# A minibinder at the surface of inositol monophosphatase

The surface of inositol monophosphatase covered by this binder consisted of an exposed strand edge, a largely hydrophobic patch formed by neighbouring helices, and a rim of loops bearing acidic residues. Everything concluded here about binding, structures and outcomes alike, was computed rather than measured.

Target sequence: MLAGGKGVETRLNGKPMPALPALDLLQASMGIGLHPSVATDDRLEVVRFISDELRISFRCCGSATFSLIEVAMGETDSYVSLGDSTWDVMVGLPILANLGVSDTIDWDRIDLQARLRFACGSNDFLEKVRPLLEKVAIAASA

Starting sequence of the 72-residue minibinder: QNLKDYFPFALVLKGGIEVDGYIFDKKKKELYEYVAVRDEDGETYSSRRRIAENISEAEARRLIAEDLRELQ

Here is the predicted structure of the unmutated complex.
């Protein structure tokens, strides 16, 4: 049982979880969520960048919530989202923040009814994807 | 609104195929439940509903803690 929230230590089976390990691009993978309402060119650019620039594996699981859980459990190193509902990310991102995962969401302007464009992962990951984030209008963290 | 205006909390159950989540809106004093499930075919479903209103954050945290104890 994984449990956590904003300002609450992330725990697995009642025990505190350590921060997730540093990024290793030789073995890295990432989740993506590309909602069909988002412009095709933006969605294709995400796939192009991962394939051509990063050259790592990626997966689509069909749910932002479970994609974030996959990061928390170490199944992927990061997640990039174009168009996921804020409801689907609100419960997962605080769990990840407590494990040292950064995100690009503007948390000063939250609207539960809005769809988001964001990335989450280590600071090293976010630095490597900065050109992608700038092109697809995802505000980079820090 | 701001993330500071919310208290989100989540329980991930059954090996990662079920999420029982909570979002307390501190300004509206409303508690929402968010449930997500992944079925055996890999299809995902989610729903949300307001489960309490006109409550304090302390009461919302107590209700969440009660649910957590019953799952242990």
């Amino acid at each position: 049982m994984l449990a956590g929230g904003k300002g609450v230590e992330t725990r697995l089976n009642g025990k505190p979880m350590p921060a997730l390990p540093a990024l290793d691009l030789l073995q890295a993978s990432m989740g993506i969520g590309l909602h069909p309402s988002v412009a095709t060119d933006d969605r294709l650019e995400v796939v192009r960048f991962i394939s051509d620039e990063l050259r790592i594996s990626f997966r689509c699981c069909g749910s932002a919530t479970f994609s974030l859980i996959e990061v928390a459990m170490g199944e992927t190193d990061s997640y990039v989202s174009l168009g996921d509902s804020t409801w689907d990310v609100m419960v997962g991102l605080p769990i990840l923040a407590n494990l040292g995962v950064s995100d690009t969401i503007d948390w000063d302007r939250i609207d539960l009814q809005a769809r988001l464009r964001f990335a989450c992962g280590s600071n090293d990951f976010l630095e490597k994807v900065r050109p992608l984030l700038e092109k697809v209008a995802i505000a980079a963290s820090a | 609104q701001n993330l500071k205006d919310y208290f989100p909390f989540a329980l991930v159950l059954k090996g990662g195929i079920e999420v029982d989540g909570y979002i307390f809106d501190k300004k509206k004093k409303e508690l929402y439940e968010y449930v997500a499930v992944r079925d055996e075919d890999g299809e995902t479903y989610s729903s949300r509903r307001r489960i309490a209103e006109n409550i304090s954050e302390a009461e919302a945290r107590r209700l969440i803690a009660e649910d957590l104890r019953e799952l242990q």

The binder's first strand paired with the target's edge, its P8, A10 and V12 forming backbone hydrogen bonds with target K6, G4 and L2, respectively. The rest of its sheet covered the helical patch around target F66, W87 and V91, while its N-terminal loop reached target W107.

Each trial mutated the best design so far, called the reference, and mutations were carried forward only where stated. Below, residues belong to the binder unless marked as the target's.

## The sheet over the helical patch

Trial 1 combined I23→F and Y34→Q. On the second strand, I23 had rested against target W87, M90 and V91; on the third, Y34 had touched target W87 and V91 and hydrogen-bonded to target T65 and D88. Predicted binding was much weaker. Q34 hardly reached its partners, and F23 exchanged target M90 and V91 for L112. Glutamine probably could not replace a ring that supplied both packing and a well-placed hydroxyl, although either mutation may have contributed.

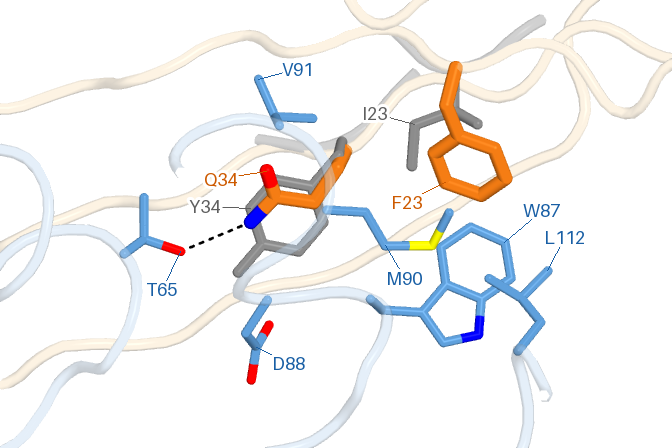
Y34→Q and I23→F beside target T65, W87, D88 and V91, with old side chains in gray, new ones in orange and target residues in blue. Here and below, any dashes link polar atoms that lie close in one sampled model; the text goes by what most predictions agree on, which may be fewer bonds.

Trial 2 introduced N2→K, P8→F and V19→I. N2 had hydrogen-bonded to target D108, P8 had lain against target K6, M90 and P94, and second-strand V19 had met target T65 and F66. The result was weaker predicted binding. K2 lacked the hydrogen bond, whereas I19 kept valine's contacts. F8 still touched target M90, but Y6 and I23 no longer did, suggesting that the ring displaced its neighbours.

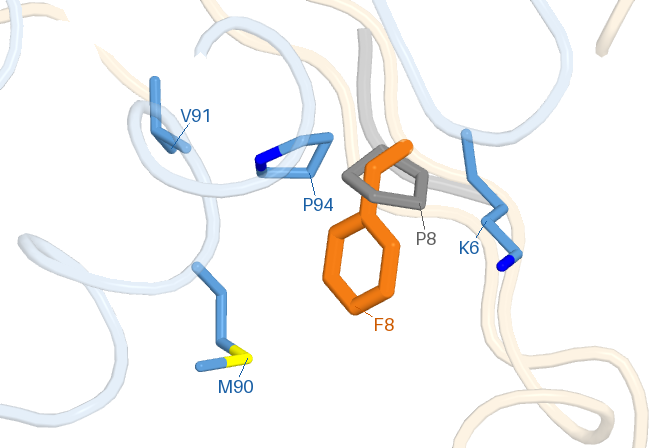
P8→F with target K6, M90, V91 and P94.

In trial 3, I17→V altered a residue that only grazed target F66, while V19→S and Y34→K replaced side chains that met target T65 and the surrounding patch. Modelled binding weakened sharply. K34 kept a hydrogen bond to target T65 and formed a salt bridge with target D88, but lost target V91, and S19 made little contact. Charge pairing apparently could not make up for the lost nonpolar packing.

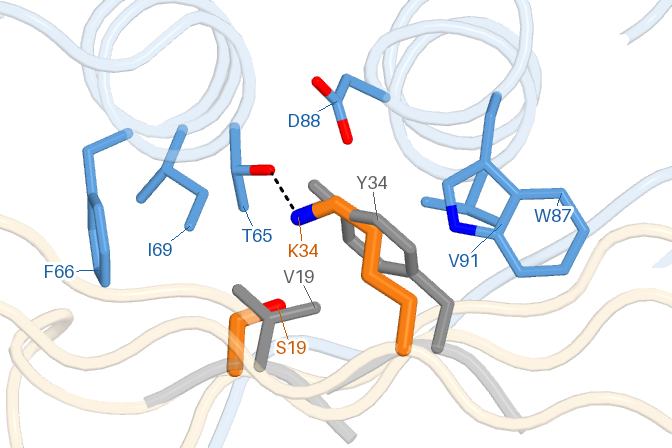
Y34→K and V19→S near target T65, F66, W87 and D88.

Trial 4 joined the peripheral I17→V to P8→Q and V19→Y, where proline had touched target M90 and P94 and valine target T65 and F66. Binding was predicted to be weaker. Q8 hydrogen-bonded to the backbone of target M90, and Y19 to that of target V91 and G92, while Y34 lost target V91. Burying polar groups costs their hydration, which these bonds may not have repaid.

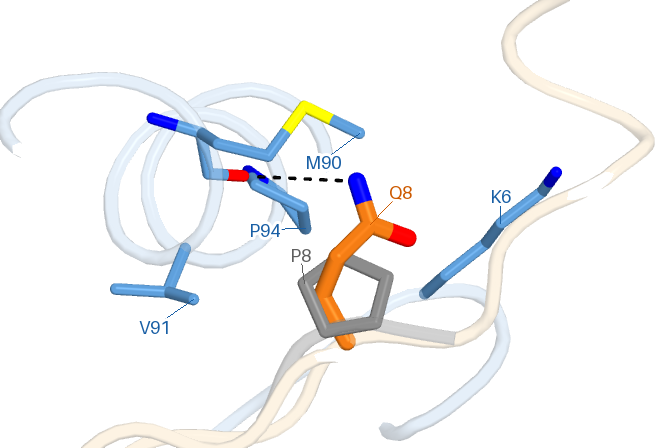
P8→Q among target K6, M90, V91 and P94.

## The N-terminal loop and the sheet margins

Trial 5 comprised L3→F, F9→Y and T44→P. L3 had contacted target K6 and W107, and F9 target G4 and V8. On the fourth strand, T44 had touched target S63 and F66 and hydrogen-bonded to the backbone of target G62. Predicted binding was stronger, and this design became the reference. F3 extended to target M90 and P94, Y9 preserved its predecessor's contacts, and P44 fitted against target G62, S63 and F66. F3, K4 and Y6 also gained hydrogen bonds from their backbones to target K6. Better filling around F3 plausibly outweighed the loss of threonine's hydrogen bond and of the salt bridge from R38 to target E70, though no mutation was tested alone.

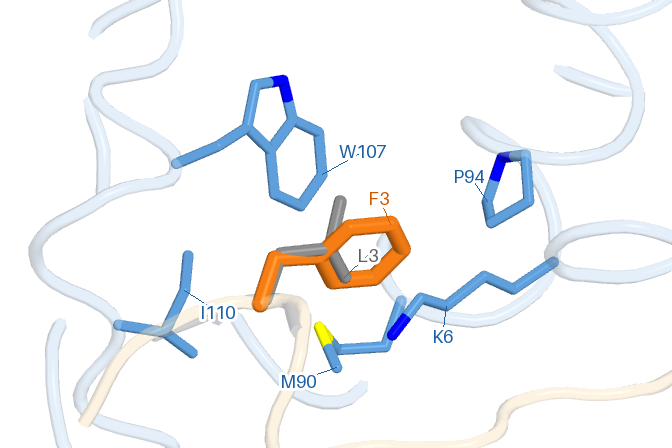
L3→F with target K6, M90, P94 and W107.

Trial 6 made F3→V and P8→A, replacing the ring beside target M90, P94 and W107 and the proline now against target K6 and V91. Computed binding became weaker. A8 preserved strand pairing, but V3 had no lasting contact, and Q1, N2 and K4 lost hydrogen bonds. A large hydrophobic residue at position 3 seemed to anchor the loop.

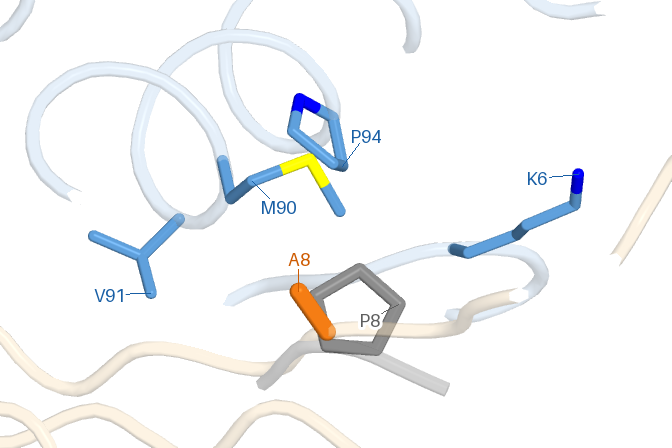
P8→A beside target K6, M90, V91 and P94.

Trial 7 tested P8→I at that same site, with V37→I, where valine had brushed target F66, and E70→R, at a helix position without steady target contact. Predicted binding was essentially unchanged, and the reference was retained. I8 gained target M90 as I23 lost it, and the backbones of F3 and K4 lost their bonds to target K6. Gains and losses may have cancelled.

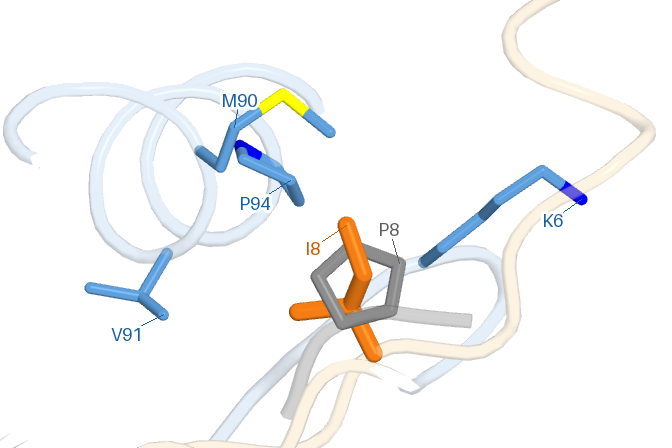
P8→I and target K6, M90, V91 and P94.

In trial 8, N2→D replaced the hydrogen-bond partner of target D108, and I23→E the side chain covering target W87, M90 and V91. Much weaker binding was predicted. The binder could not be placed reliably, so its new contacts were unknown. Repulsion from target D108 and burial of a carboxylate in the hydrophobic patch were both plausible causes.

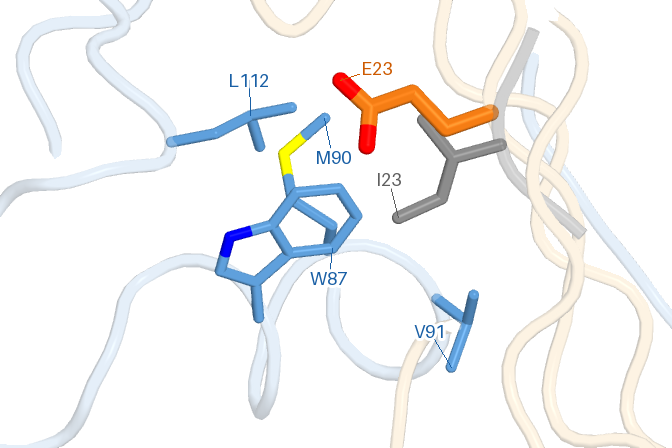
I23→E near target W87, M90 and V91, with the variant superimposed on the earlier design's pose.

Trial 9 brought together N2→R, P44→A and R48→P. The old residues had met target D108, target G62, S63 and F66, and target W87, respectively. This combination weakened predicted binding. R2 found a salt bridge with target D103 and a hydrogen bond to the backbone of target V101, but Q1 and F3 lost backbone bonds, and A44 touched only target F66. P48 still met target W87, though proline may have strained the fourth strand there. Arginine's own effect could not be separated.

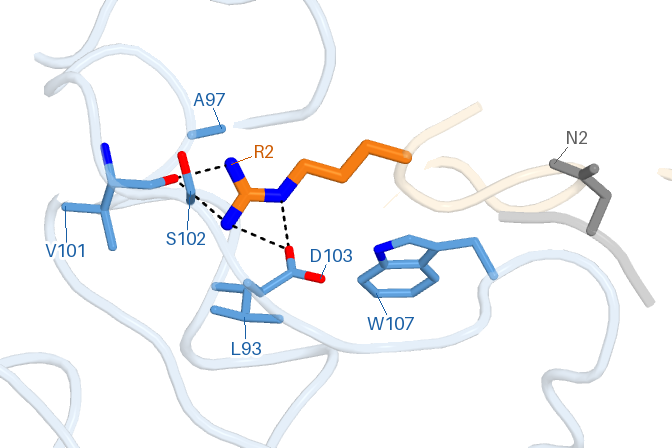
N2→R with target A97, V101, D103 and W107, the old binder superimposed on the new pose.

## The paired strand and its flanks

Trial 10 changed the first strand through Y6→D, F7→I and L11→W. Y6 had lain against target M90, I110 and L112, F7 against target V8, and L11 against target M1 and A3. Predicted binding proved far weaker. D6 and I7 largely left the interface, and W11 met target V91 and I95 instead of leucine's partners. With hydrogen bonds also lost in the N-terminal loop, this suggested a displaced strand.

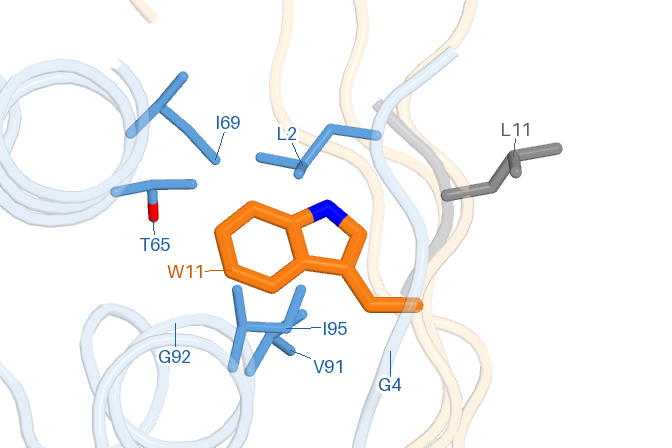
L11→W among target L2, I69, V91 and I95.

Trial 11 carried F7→Y, Y22→R and P44→E. F7 had touched target V8, Y22 had skimmed target V91, and P44 had covered target G62, S63 and F66. The variant was expected to bind more weakly. Y7 moved to target K6, R22 made no stable contact, and E44 hydrogen-bonded to target S63. These bonds perhaps failed to offset lost packing, including that of P8 on target V91 and A36 on target T65.

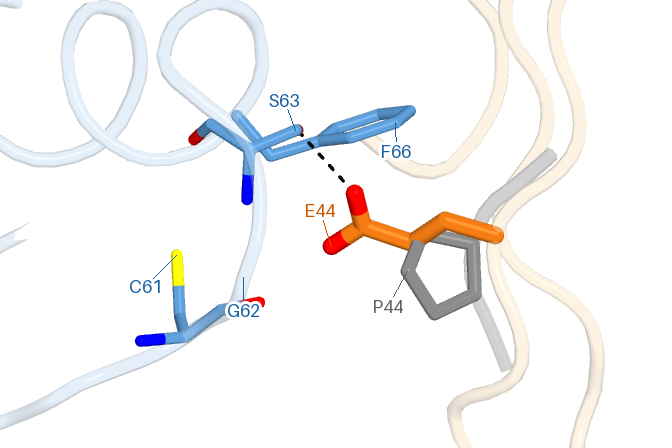
P44→E beside target C61, G62, S63 and F66.

Trial 12 paired F3→R with P8→Y, at positions that together had contacted target K6, M90, V91, P94 and W107. Weaker predicted binding followed. R3 retained only target W107, while Y8 took over much of the surface formerly under F3, and N2, K4 and Y6 lost hydrogen bonds. A ring supplied from the strand apparently could not secure the loop as F3 had.

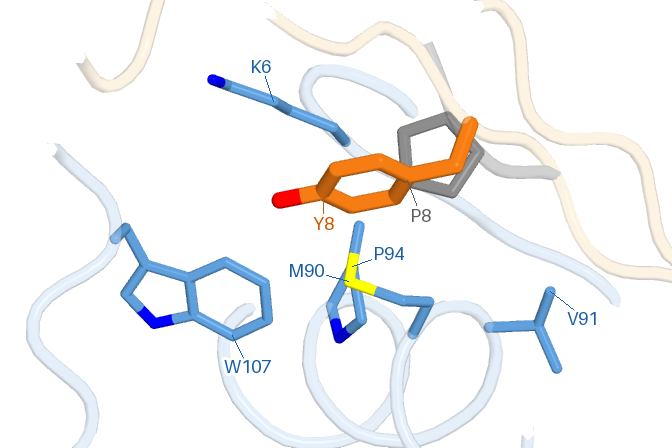
P8→Y with target K6, M90, P94 and W107.

Trial 13 consisted of Q1→R, N2→I and Y9→L. Q1 had shared a backbone hydrogen bond with target I110, N2 had bonded to target D108, and Y9 had covered target G4 and V8. Modelled binding was far weaker. I2 touched target W107, but R1 and L9 scarcely engaged, and nearby backbone bonds disappeared. Glycine leaves a flat stretch of strand exposed, which probably suited an aromatic ring better than leucine.

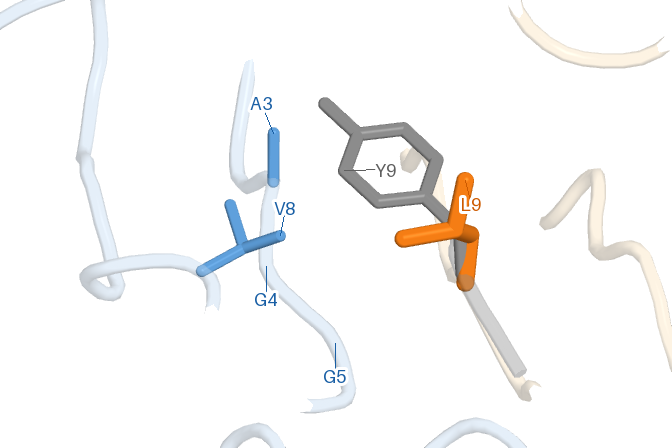
Y9→L over target A3, G4, G5 and V8.

In trial 14, Y9→H changed the same ring, alongside V19→I and P44→G, whose original side chains had both touched target F66. These mutations greatly weakened predicted binding. H9 hydrogen-bonded to the backbone of target G4 but no longer packed against it; I19 kept its partners, and G44 lost contact. A smaller, more polar ring and a more flexible fourth strand could each have been responsible.

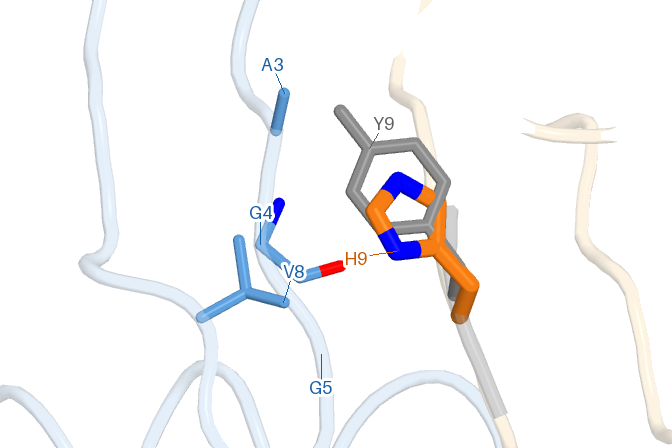
Y9→H next to target A3, G4, G5 and V8.

## The acidic rim and the surroundings of target K6

Trial 15 combined N2→R, P8→I and L68→V. N2 had bonded to target D108 and P8 had touched target K6 and V91, whereas helical L68 had no persistent contact. Binding was predicted to be stronger, and all three mutations entered the reference. I8 spanned target M90, V91 and P94 with strand pairing intact, and R2 lay against target D108. Isoleucine plausibly suited this nonpolar site, but it had brought no net gain in trial 7, and R2 had appeared in the unfavourable trial 9, so the credit belonged to the combination.

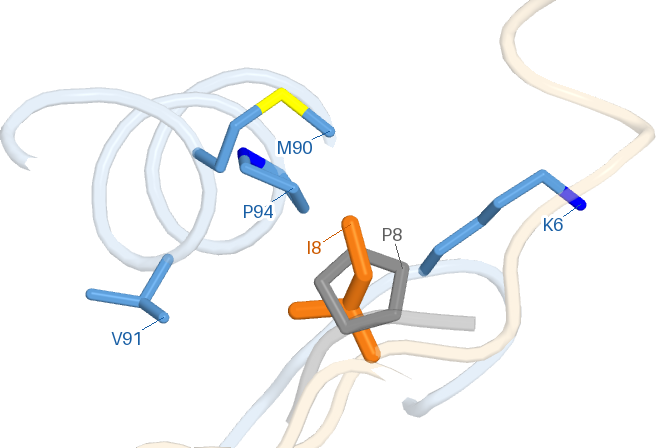
P8→I against target K6, M90, V91 and P94.

Trial 16 made Q1→N and K26→L. Q1 had paired with the backbone of target I110, and the loop residue K26 had held its positive charge near target K6. Predicted binding strengthened, making this the new reference. Neither new residue made much contact, but R2 moved from target D108 to a salt bridge with target D103, touching target A97 and bonding to the backbone of target V101. Relief of charge repulsion, resettling of the N-terminal loop, or both could explain the gain.

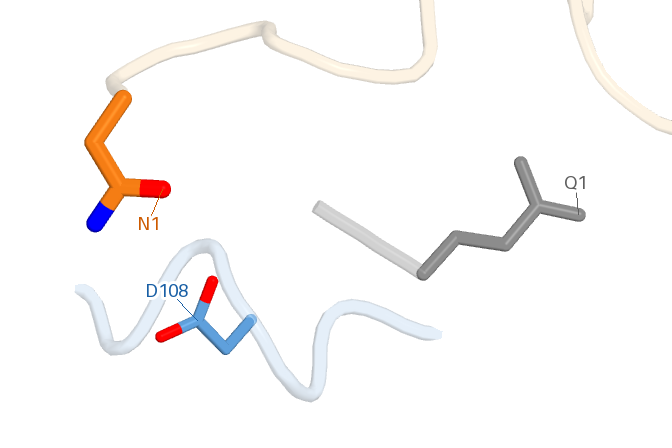
Q1→N near target D108, the old binder superimposed on the new pose.

## Side chains along the strand edge

Trial 17 introduced F7→I, A10→V and R38→Q, where the old residues had touched target V8, V91 and F66, respectively. Computed binding was much weaker. I7 lost contact, while Q38 kept its partner. V10 added target I95, but I8 lost target V91 and Y34 its packing against target T65. Valine may have crowded a tight site, and removal of the F7 ring, as in trial 10, may have added to the cost.

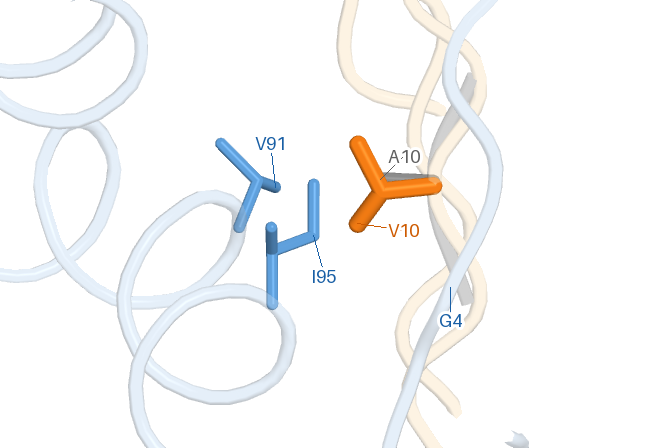
A10→V with target G4, V91 and I95.

Trial 18 tested L11→V and V12→Y, where leucine had met target M1 and valine target L2 and I69. Predicted binding came out weaker. Those contacts persisted, as did strand pairing, and Y12 additionally reached target F66, so the contacts did not explain the result.

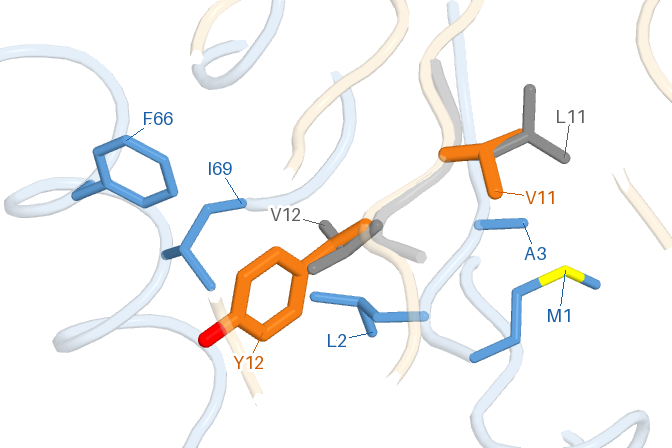
V12→Y and L11→V beside target M1, L2, F66 and I69.

## The interface as a whole

The best design came from trial 16, and its predicted binding was much stronger than that of the start, with a confidently modelled interface. It carried Q1→N, N2→R, L3→F, P8→I, F9→Y, K26→L, T44→P and L68→V.

Final sequence: NRFKDYFIYALVLKGGIEVDGYIFDLKKKELYEYVAVRDEDGEPYSSRRRIAENISEAEARRLIAEDVRELQ

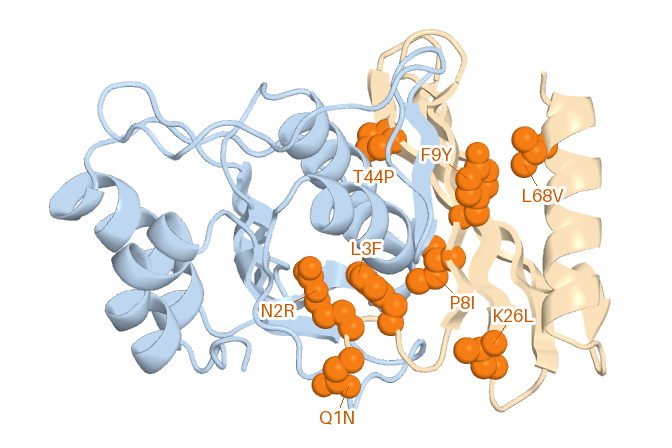
The final complex, with the target in pale blue, the binder in pale orange and side chains differing from the start as orange spheres.

Because mutations were always tested together, preferences at single positions remained inferences. The predictions favoured a strand paired with target L2, G4 and K6, carrying aromatic rings at positions 6, 7 and 9, isoleucine at 8, a small alanine at 10, leucine at 11 and valine at 12. Over the helical patch, they favoured nonpolar V19 and I23, proline at 44 against target F66, and tyrosine at 34 to combine packing with hydrogen bonds to target T65 and D88. At the rim, the preferred arrangement placed F3 against target P94 and W107, R2 within reach of target D103, and an uncharged residue at 26 near target K6.

The predictions disfavoured designs that put charged or small polar side chains on the hydrophobic patch, removed the rings at 3, 6, 7, 9 or 34, placed rings at 8 or 12, or enlarged A10. Additional hydrogen bonds or salt bridges did not reliably strengthen predicted binding when established nonpolar packing was lost.